Client: What is the target, and where does the binder sit?

Consultant: It is the plant protein FT-interacting protein 7, possibly just one domain of it. The binder, a nanobody, sits against several strands, their neighbouring loops and a short helix. Every structure and outcome here is predicted, with no measurements involved.

Client: The target sequence is MNSTRSKVYFSPTLHYLRVHVIAAQDLVPSDKSRPPDPIVRVELGNQGRTTRPSSMKTINPEWNEELMYVAWEPFNENIVVSVEDKDEVIGRVLIPLRNVKRRVENAKLPDAQWFGLQKPSLVKDEGGRRKINSLVEFIFDLP

The starting nanobody is EVQLVESGGGLVQAGGSLRLSCVASGIDIEFYTMAWYRQPPGNERDWVATIILTKTSYADSVKGRFTVSRDNAKNTLYLQMNSLEPEDTATYYCWDNENDIWGQGTLVTVSS

Modelled complex:
């Protein structure tokens, strides 16, 4: 037997995901007696980051913040977005990383998109409707 | 179970129009983030348009030419495509973000 075993370790290709957290609309406050003080938590695997609170306490906040993450091929993970009001999650959405278009070098930033938030527990109403009408706007940039 | 079925594709000459439909079952699309993507021959799938509640978003390449809409009573998503160009030739898919479910696609061919 003349097999020589060469150990070649292939590292996953490394990418940097930028998540531009732009705005939200029609948030439902955790406490109806006060304006919400919302932040956005964005998680990719073990990487979690948050925005600062918006400058105005409103159900229609703007953050305009960029959060940075390390991503590897294959892109099997979901981007987990949670909108929090005083440490309570008031809406969540999952965006599959595999559905984020790769940006080629020197291309312009991808267009912003609005996403519907779901209740933190995925309890659906009659006929499959969610009761929450809150929206969040992102740009997902994966060069 | 959630199912999305696209239709309305076909052969059209440049400058023409088509309307694509995506009939959904198992969800109420009014409250779901729904999108159109397209896959040109030999290329990766590209985002085209997204609709959620009253908000719509479009890729720059289709702004002003394509309009996404829905009919909640028919639980159907539409893509109105005007001023079609040969570069719009692709298989068009609808997508349900919440369930990560795709339709089977409908082919649009734009001839010069």
């Amino acid at each position: 037997m003349n097999s020589t075993r060469s150990k070649v370790y292939f590292s996953p290709t490394l990418h940097y995901l930028r998540v531009h957290v732009i705005a939200a609309q029609d948030l439902v406050p955790s406490d109806k007696s006060r304006p919400p003080d919302p932040i956005v938590r964005v998680e990719l695997g073990n990487q979690g980051r948050t925005t600062r609170p918006s400058s105005m306490k409103t159900i229609n906040p703007e953050w305009n913040e960029e959060l940075m993450y390390v991503a590897w091929e294959p892109f099997n993970e979901n981007i987990v977005v949670s909108v929090e009001d005083k440490d309570e999650v008031i809406g969540r959405v999952l965006i599959p990383l595999r559905n984020v278009k790769r940006r080629v070098e020197n291309a312009k930033l991808p267009d912003a998109q609005w996403f519907g938030l779901q209740k933190p527990s995925l309890v659906k109403d009659e006929g499959g409707r969610r009761k929450i009408n809150s929206l969040v706007e992102f740009i997902f940039d994966l060069p | 179970e959630v199912q999305l079925v696209e239709s309305g594709g076909g052969l059209v000459q440049a400058g023409g129009s088509l309307r694509l439909s995506c009939v959904a079952s198992g969800i109420d699309i009014e409250f779901y983030t729904m999108a159109w993507y397209r896959q040109p021959p030999g290329n990766e799938r590209d985002w085209v348009a997204t609709i959620i509640l009253t908000k719509t978003s479009y890729a720059d390449s289709v702004k002003g030419r394509f309009t996404v809409s829905r009919d909640n009573a028919k639980n159907t998503l539409y893509l109105q495509m005007n001023s079609l160009e040969p570069e719009d030739t692709a298989t068009y898919y609808c997508w349900d973000n919440e369930n990560d479910i795709w339709g089977q696609g409908t082919l649009v061919t734009v001839s010069s």

Numbering runs sequentially along each chain, without an antibody scheme. Each trial is compared with the reference, the best design so far.

Binder I52, in CDR2, packs against target W114, F115, G116 and L135. Does I52V make a weaker binder?

Consultant: Not weaker; predicted stronger, in fact, so this becomes the reference. Valine trades target G116 for I132 and keeps the rest. The shorter branch probably fits this hydrophobic patch more comfortably.

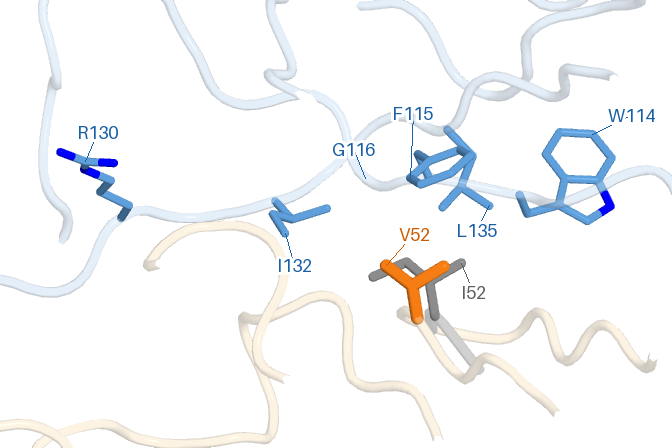
I52V beside target W114, F115, I132 and L135, with the old side chain gray, the new orange and target residues blue. These views use one predicted model apiece and draw its polar contacts as dashes; the text follows the consensus of the predictions, so the two can differ.

Client: Binder N97, in CDR3, hydrogen-bonds to target L94's backbone. Is binding better after N97W?

Consultant: No, it is predicted to be far worse, with no reliable placement on the target. The large ring probably cannot fit where the small amide bonds.

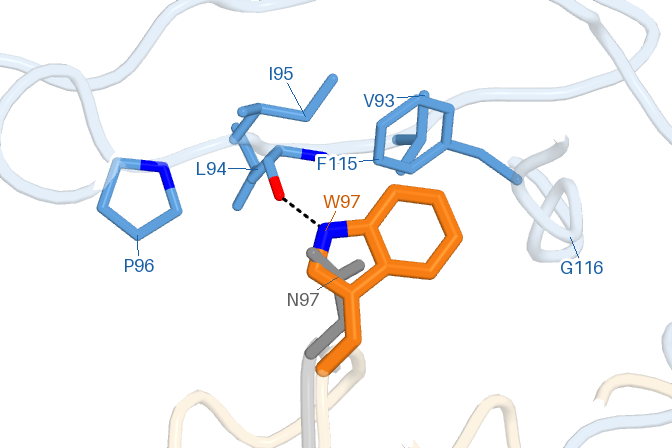
N97W near target L94, P96 and F115.

Client: Binder V52 sits in that hydrophobic patch, while K55, also in CDR2, hydrogen-bonds to target Q25 and lies against W114 and L135. Would V52I with K55I disrupt binding?

Consultant: Yes, severely in the prediction; no convincing complex forms. The starting design tolerates I52, which points to K55I. Isoleucine lacks lysine's reach and bonding tip.

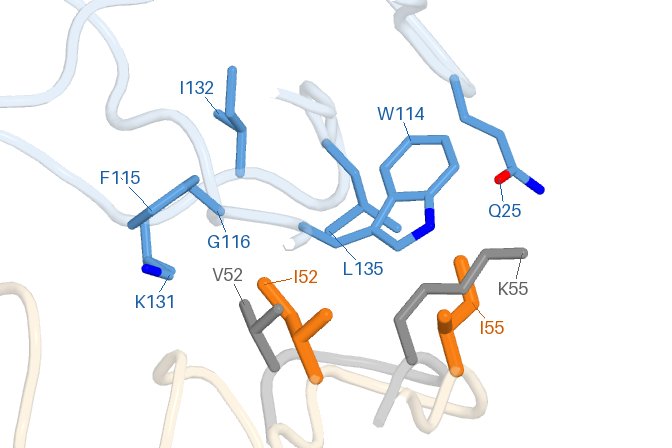
V52I and K55I near target Q25, W114 and L135.

Client: Binder F31, in CDR1, grazes target R130 and I132; S57, in CDR2, hydrogen-bonds to W114's backbone. How do F31S and S57G alter the interaction?

Consultant: They leave it about the same in the model, and the reference stays. S31 brushes the target's R129–I132 loop, and G57 has no lasting contact. Neither the ring nor that bond seems essential.

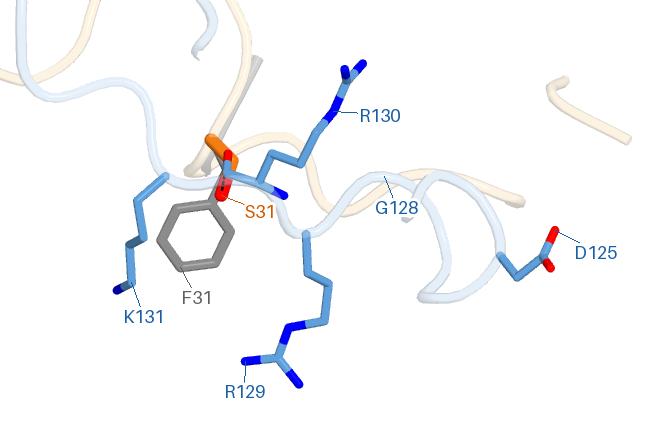
F31S near target R129, R130 and K131.

Client: Binder Y32, in CDR1, skims target I132, and E98, in CDR3, rests on Q118. Are Y32R and E98M expected to increase affinity?

Consultant: Yes, an increase is expected, and both enter the reference. R32 only grazes target G127, while M98 packs against Q118 and R129. Methionine may suit their side-chain carbons, but neither swap can take sole credit.

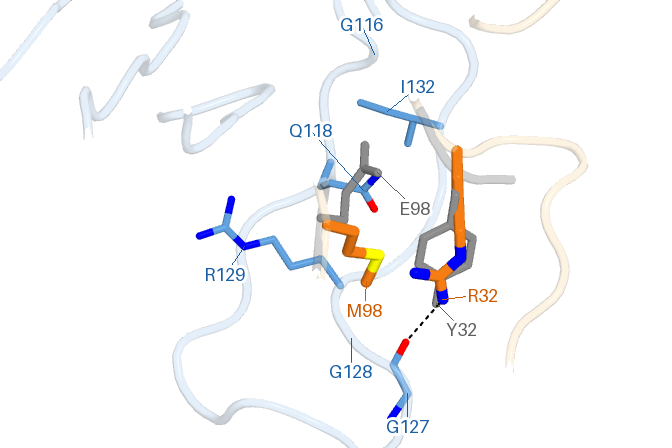
E98M and Y32R near target Q118, G127 and R129.

Client: Binder K55 bonds to target Q25, and N97 to L94's backbone. Do K55G and N97Q weaken the binder?

Consultant: Yes, it is predicted to be much weaker. G55 loses its contacts, Q97 bonds to target G116's backbone instead, and the nanobody shifts. Binder T33 loses F115 and G116, and T50 its bond to Q113. New contacts elsewhere apparently cannot compensate; either swap could be responsible.

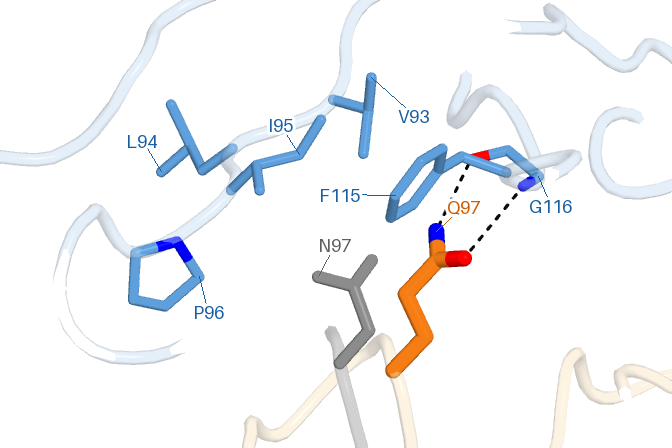
N97Q near target L94, F115 and G116.

Client: Binder W95, in CDR3, packs against target P96. Is binding better after W95Q?

Consultant: No, computed binding is far worse. Glutamine merely brushes target N99, and binder N97 loses its L94 bond. Proline likely favors a broad aromatic face.

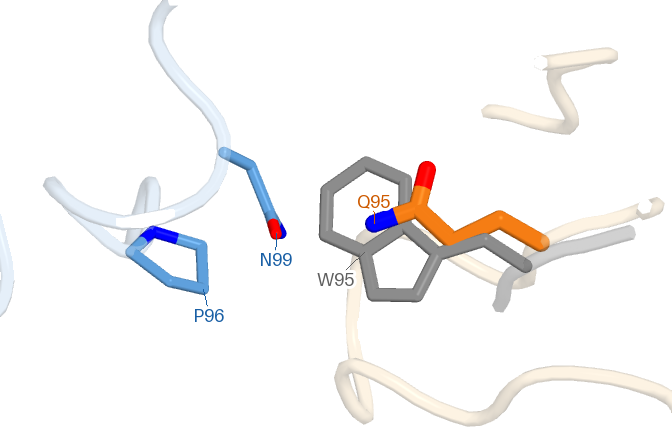
W95Q near target P96 and N99.

Client: Binder Y58, in CDR2, lightly touches target D111, and W95 covers P96. Would Y58L with W95F disrupt binding?

Consultant: Yes, major disruption is predicted. L58 still skims target D111, but F95 loses P96 and only grazes N99. Even a smaller aromatic ring may be insufficient, though Y58L could contribute.

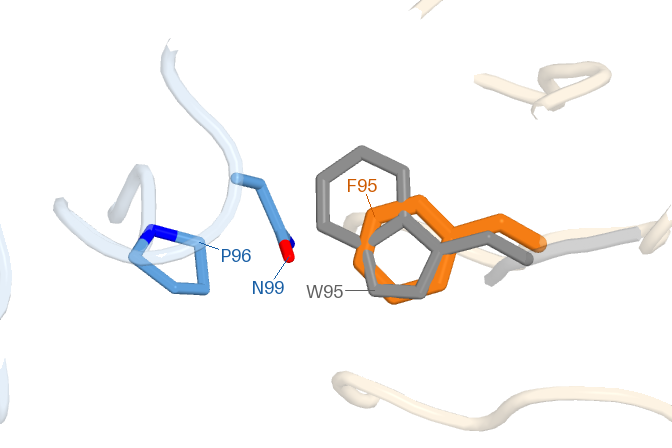
W95F near target P96 and N99.

Client: Binder T33, in CDR1, packs against target F115 and hydrogen-bonds to G116's backbone. What does T33V do to the interaction?

Consultant: The modelled interaction is greatly diminished, with no dependable binding position. Valine has nearly threonine's shape, so the missing hydroxyl probably matters.

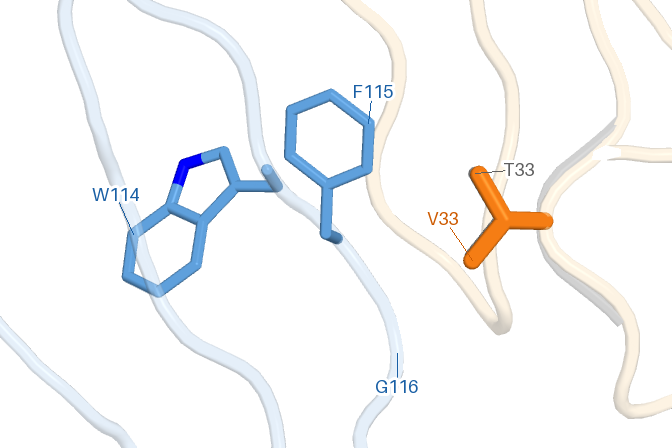
T33V laid onto the earlier design's pose, near target F115 and G116.

Client: Binder M98 lies against target Q118 and R129. Is M98L expected to increase affinity?

Consultant: No; essentially no change is expected, so methionine stays. Leucine keeps only Q118, suggesting the R129 contact adds little.

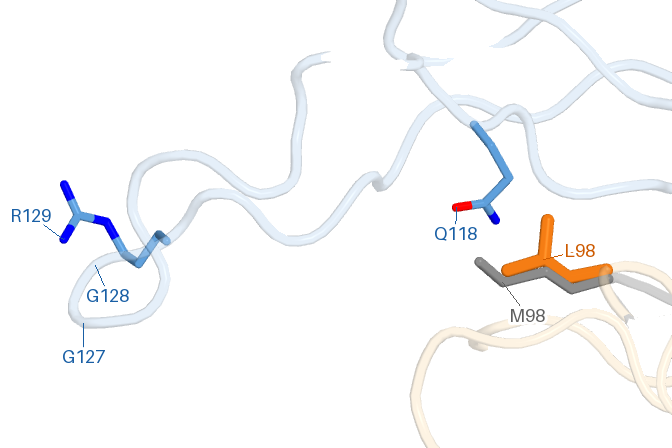
M98L near target Q118 and R129.

Client: Back to binder T33, against target F115 and G116. Does T33Q make a weaker binder?

Consultant: Yes, far weaker by prediction. Glutamine keeps both contacts and CDR1 gains bonds, but binder V52 loses target F115 and S57 its W114 bond. The contacts don't fully explain the drop. Taken with valine, it suggests this spot needs both compactness and a hydrogen bond.

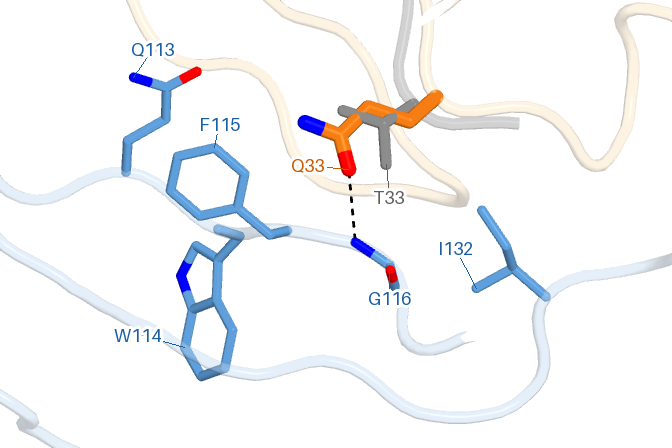
T33Q near target W114, F115 and G116.

Client: In CDR1, binder R32 grazes target G127, and M34 makes no consistent contact. Is binding better after R32G and M34I?

Consultant: Better, yes, as modelled, and both join the reference. G32 brushes target I132, and I34 stays clear. Binder L53 gains target I132 and M98 gains R130, while T50 loses its Q113 bond and V52 loses F115. The benefit may be indirect, through loop shape, and could come from either swap.

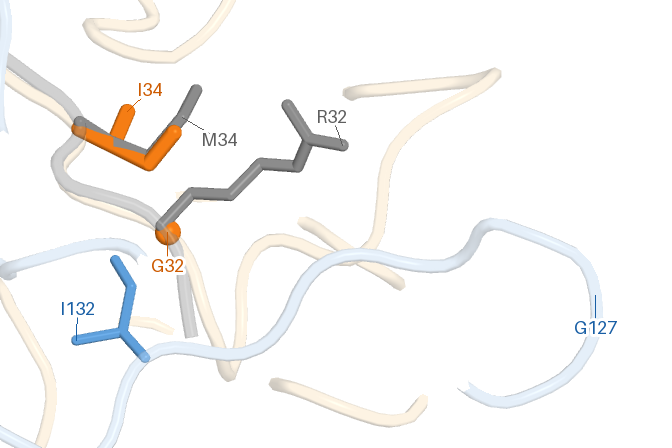
R32G and M34I with target G127 and I132.

Client: In CDR2, binder S57 now skims target A112, Q113 and W114, and A59 skims D111. Would S57I with A59S disrupt binding?

Consultant: Yes, predicted binding falls sharply. I57 packs against target W114 and S59 still grazes D111, but binder K63 loses its salt bridge to D111. Added bulk may displace this edge, though the swaps cannot be separated.

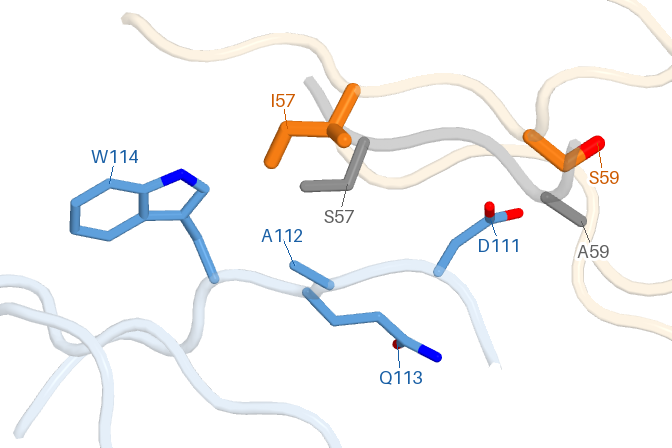
S57I and A59S near target D111 and W114.

Client: Binder D100, in CDR3, forms a salt bridge with target R98. How does D100L alter the interaction?

Consultant: The computed interaction is roughly unaltered, so aspartate stays. Leucine packs against target P96, and binder N97 and M98 add contacts with F115 and Q118. These gains may offset the lost bridge.

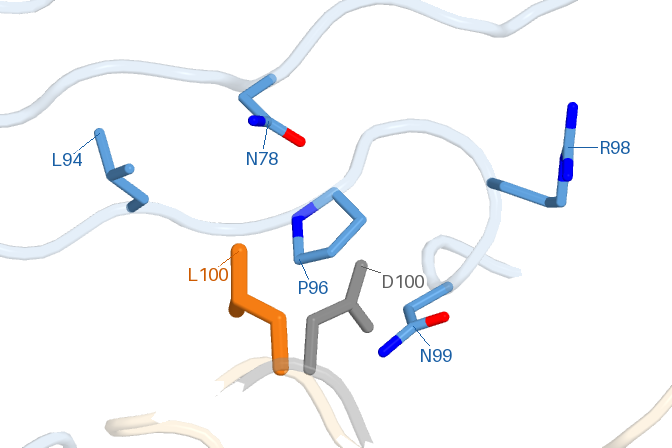
D100L near target P96 and R98.

Client: In CDR2, binder T50 lightly touches target Q113 and W114, as Y58 does D111. Are T50E and Y58H expected to increase affinity?

Consultant: No; a large decrease is expected. E50 hydrogen-bonds to target Q113 and W114's backbone, but H58 loses contact, binder T33 leaves F115, and the K63 bridge to D111 breaks. Burying glutamate's charge might cost more than its bonds return, or losing tyrosine might hurt.

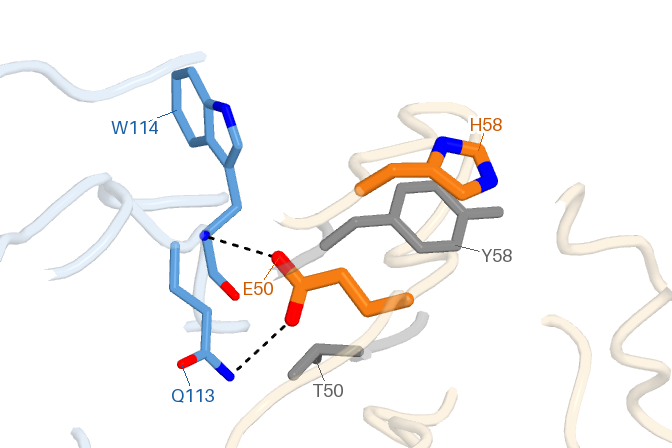
T50E and Y58H near target Q113 and W114.

Client: Binder F31 now packs against target K131, and L53, in CDR2, against I132, N133 and L135. Do F31L and L53I weaken the binder?

Consultant: Yes, it is predicted to be weaker. L31 loses contact, I53 loses target I132, and the K63 bridge goes again. Thinner packing is a plausible cause, with neither swap singled out.

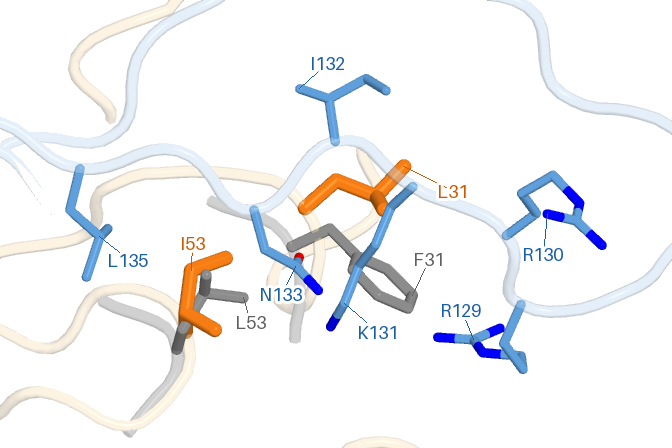
L53I and F31L near target K131, I132, N133 and L135.

Client: Which design is best overall?

Consultant: The one carrying Y32G, M34I, I52V and E98M. Its predicted binding is far better than the start's, with moderate confidence in the interface.

Its sequence is EVQLVESGGGLVQAGGSLRLSCVASGIDIEFGTIAWYRQPPGNERDWVATIVLTKTSYADSVKGRFTVSRDNAKNTLYLQMNSLEPEDTATYYCWDNMNDIWGQGTLVTVSS

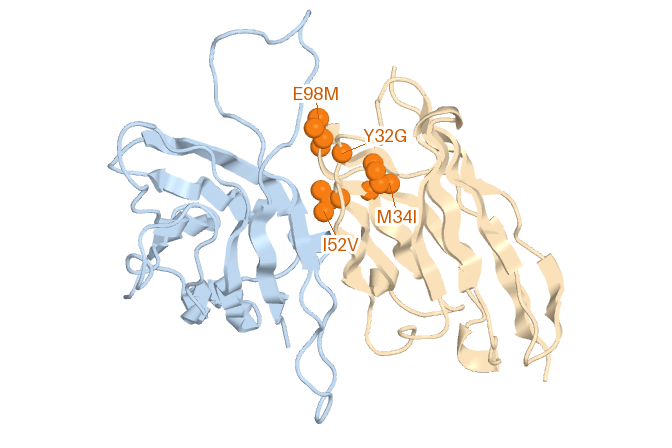
The final complex, target pale blue and binder pale orange, with changed side chains as orange spheres.

Client: What does this target want from a binder?

Consultant: The predictions favor a compact hydrogen-bonding threonine at binder position 33 for target F115 and G116, a small amide at 97 for L94's backbone, and tryptophan at 95 over P96. Around target W114, I132 and L135, they favor binder V52 and L53, with K55 reaching Q25.

Binder position 98 takes methionine or leucine, and 100 aspartate or leucine, while G32 and I34 are favored as a pair. The predictions argue against enlarging 33 or 97, removing the hydroxyl at 33 or shrinking 95. Less certainly, they discourage replacing K55, crowding 50 or 57, or breaking binder K63's bridge to target D111.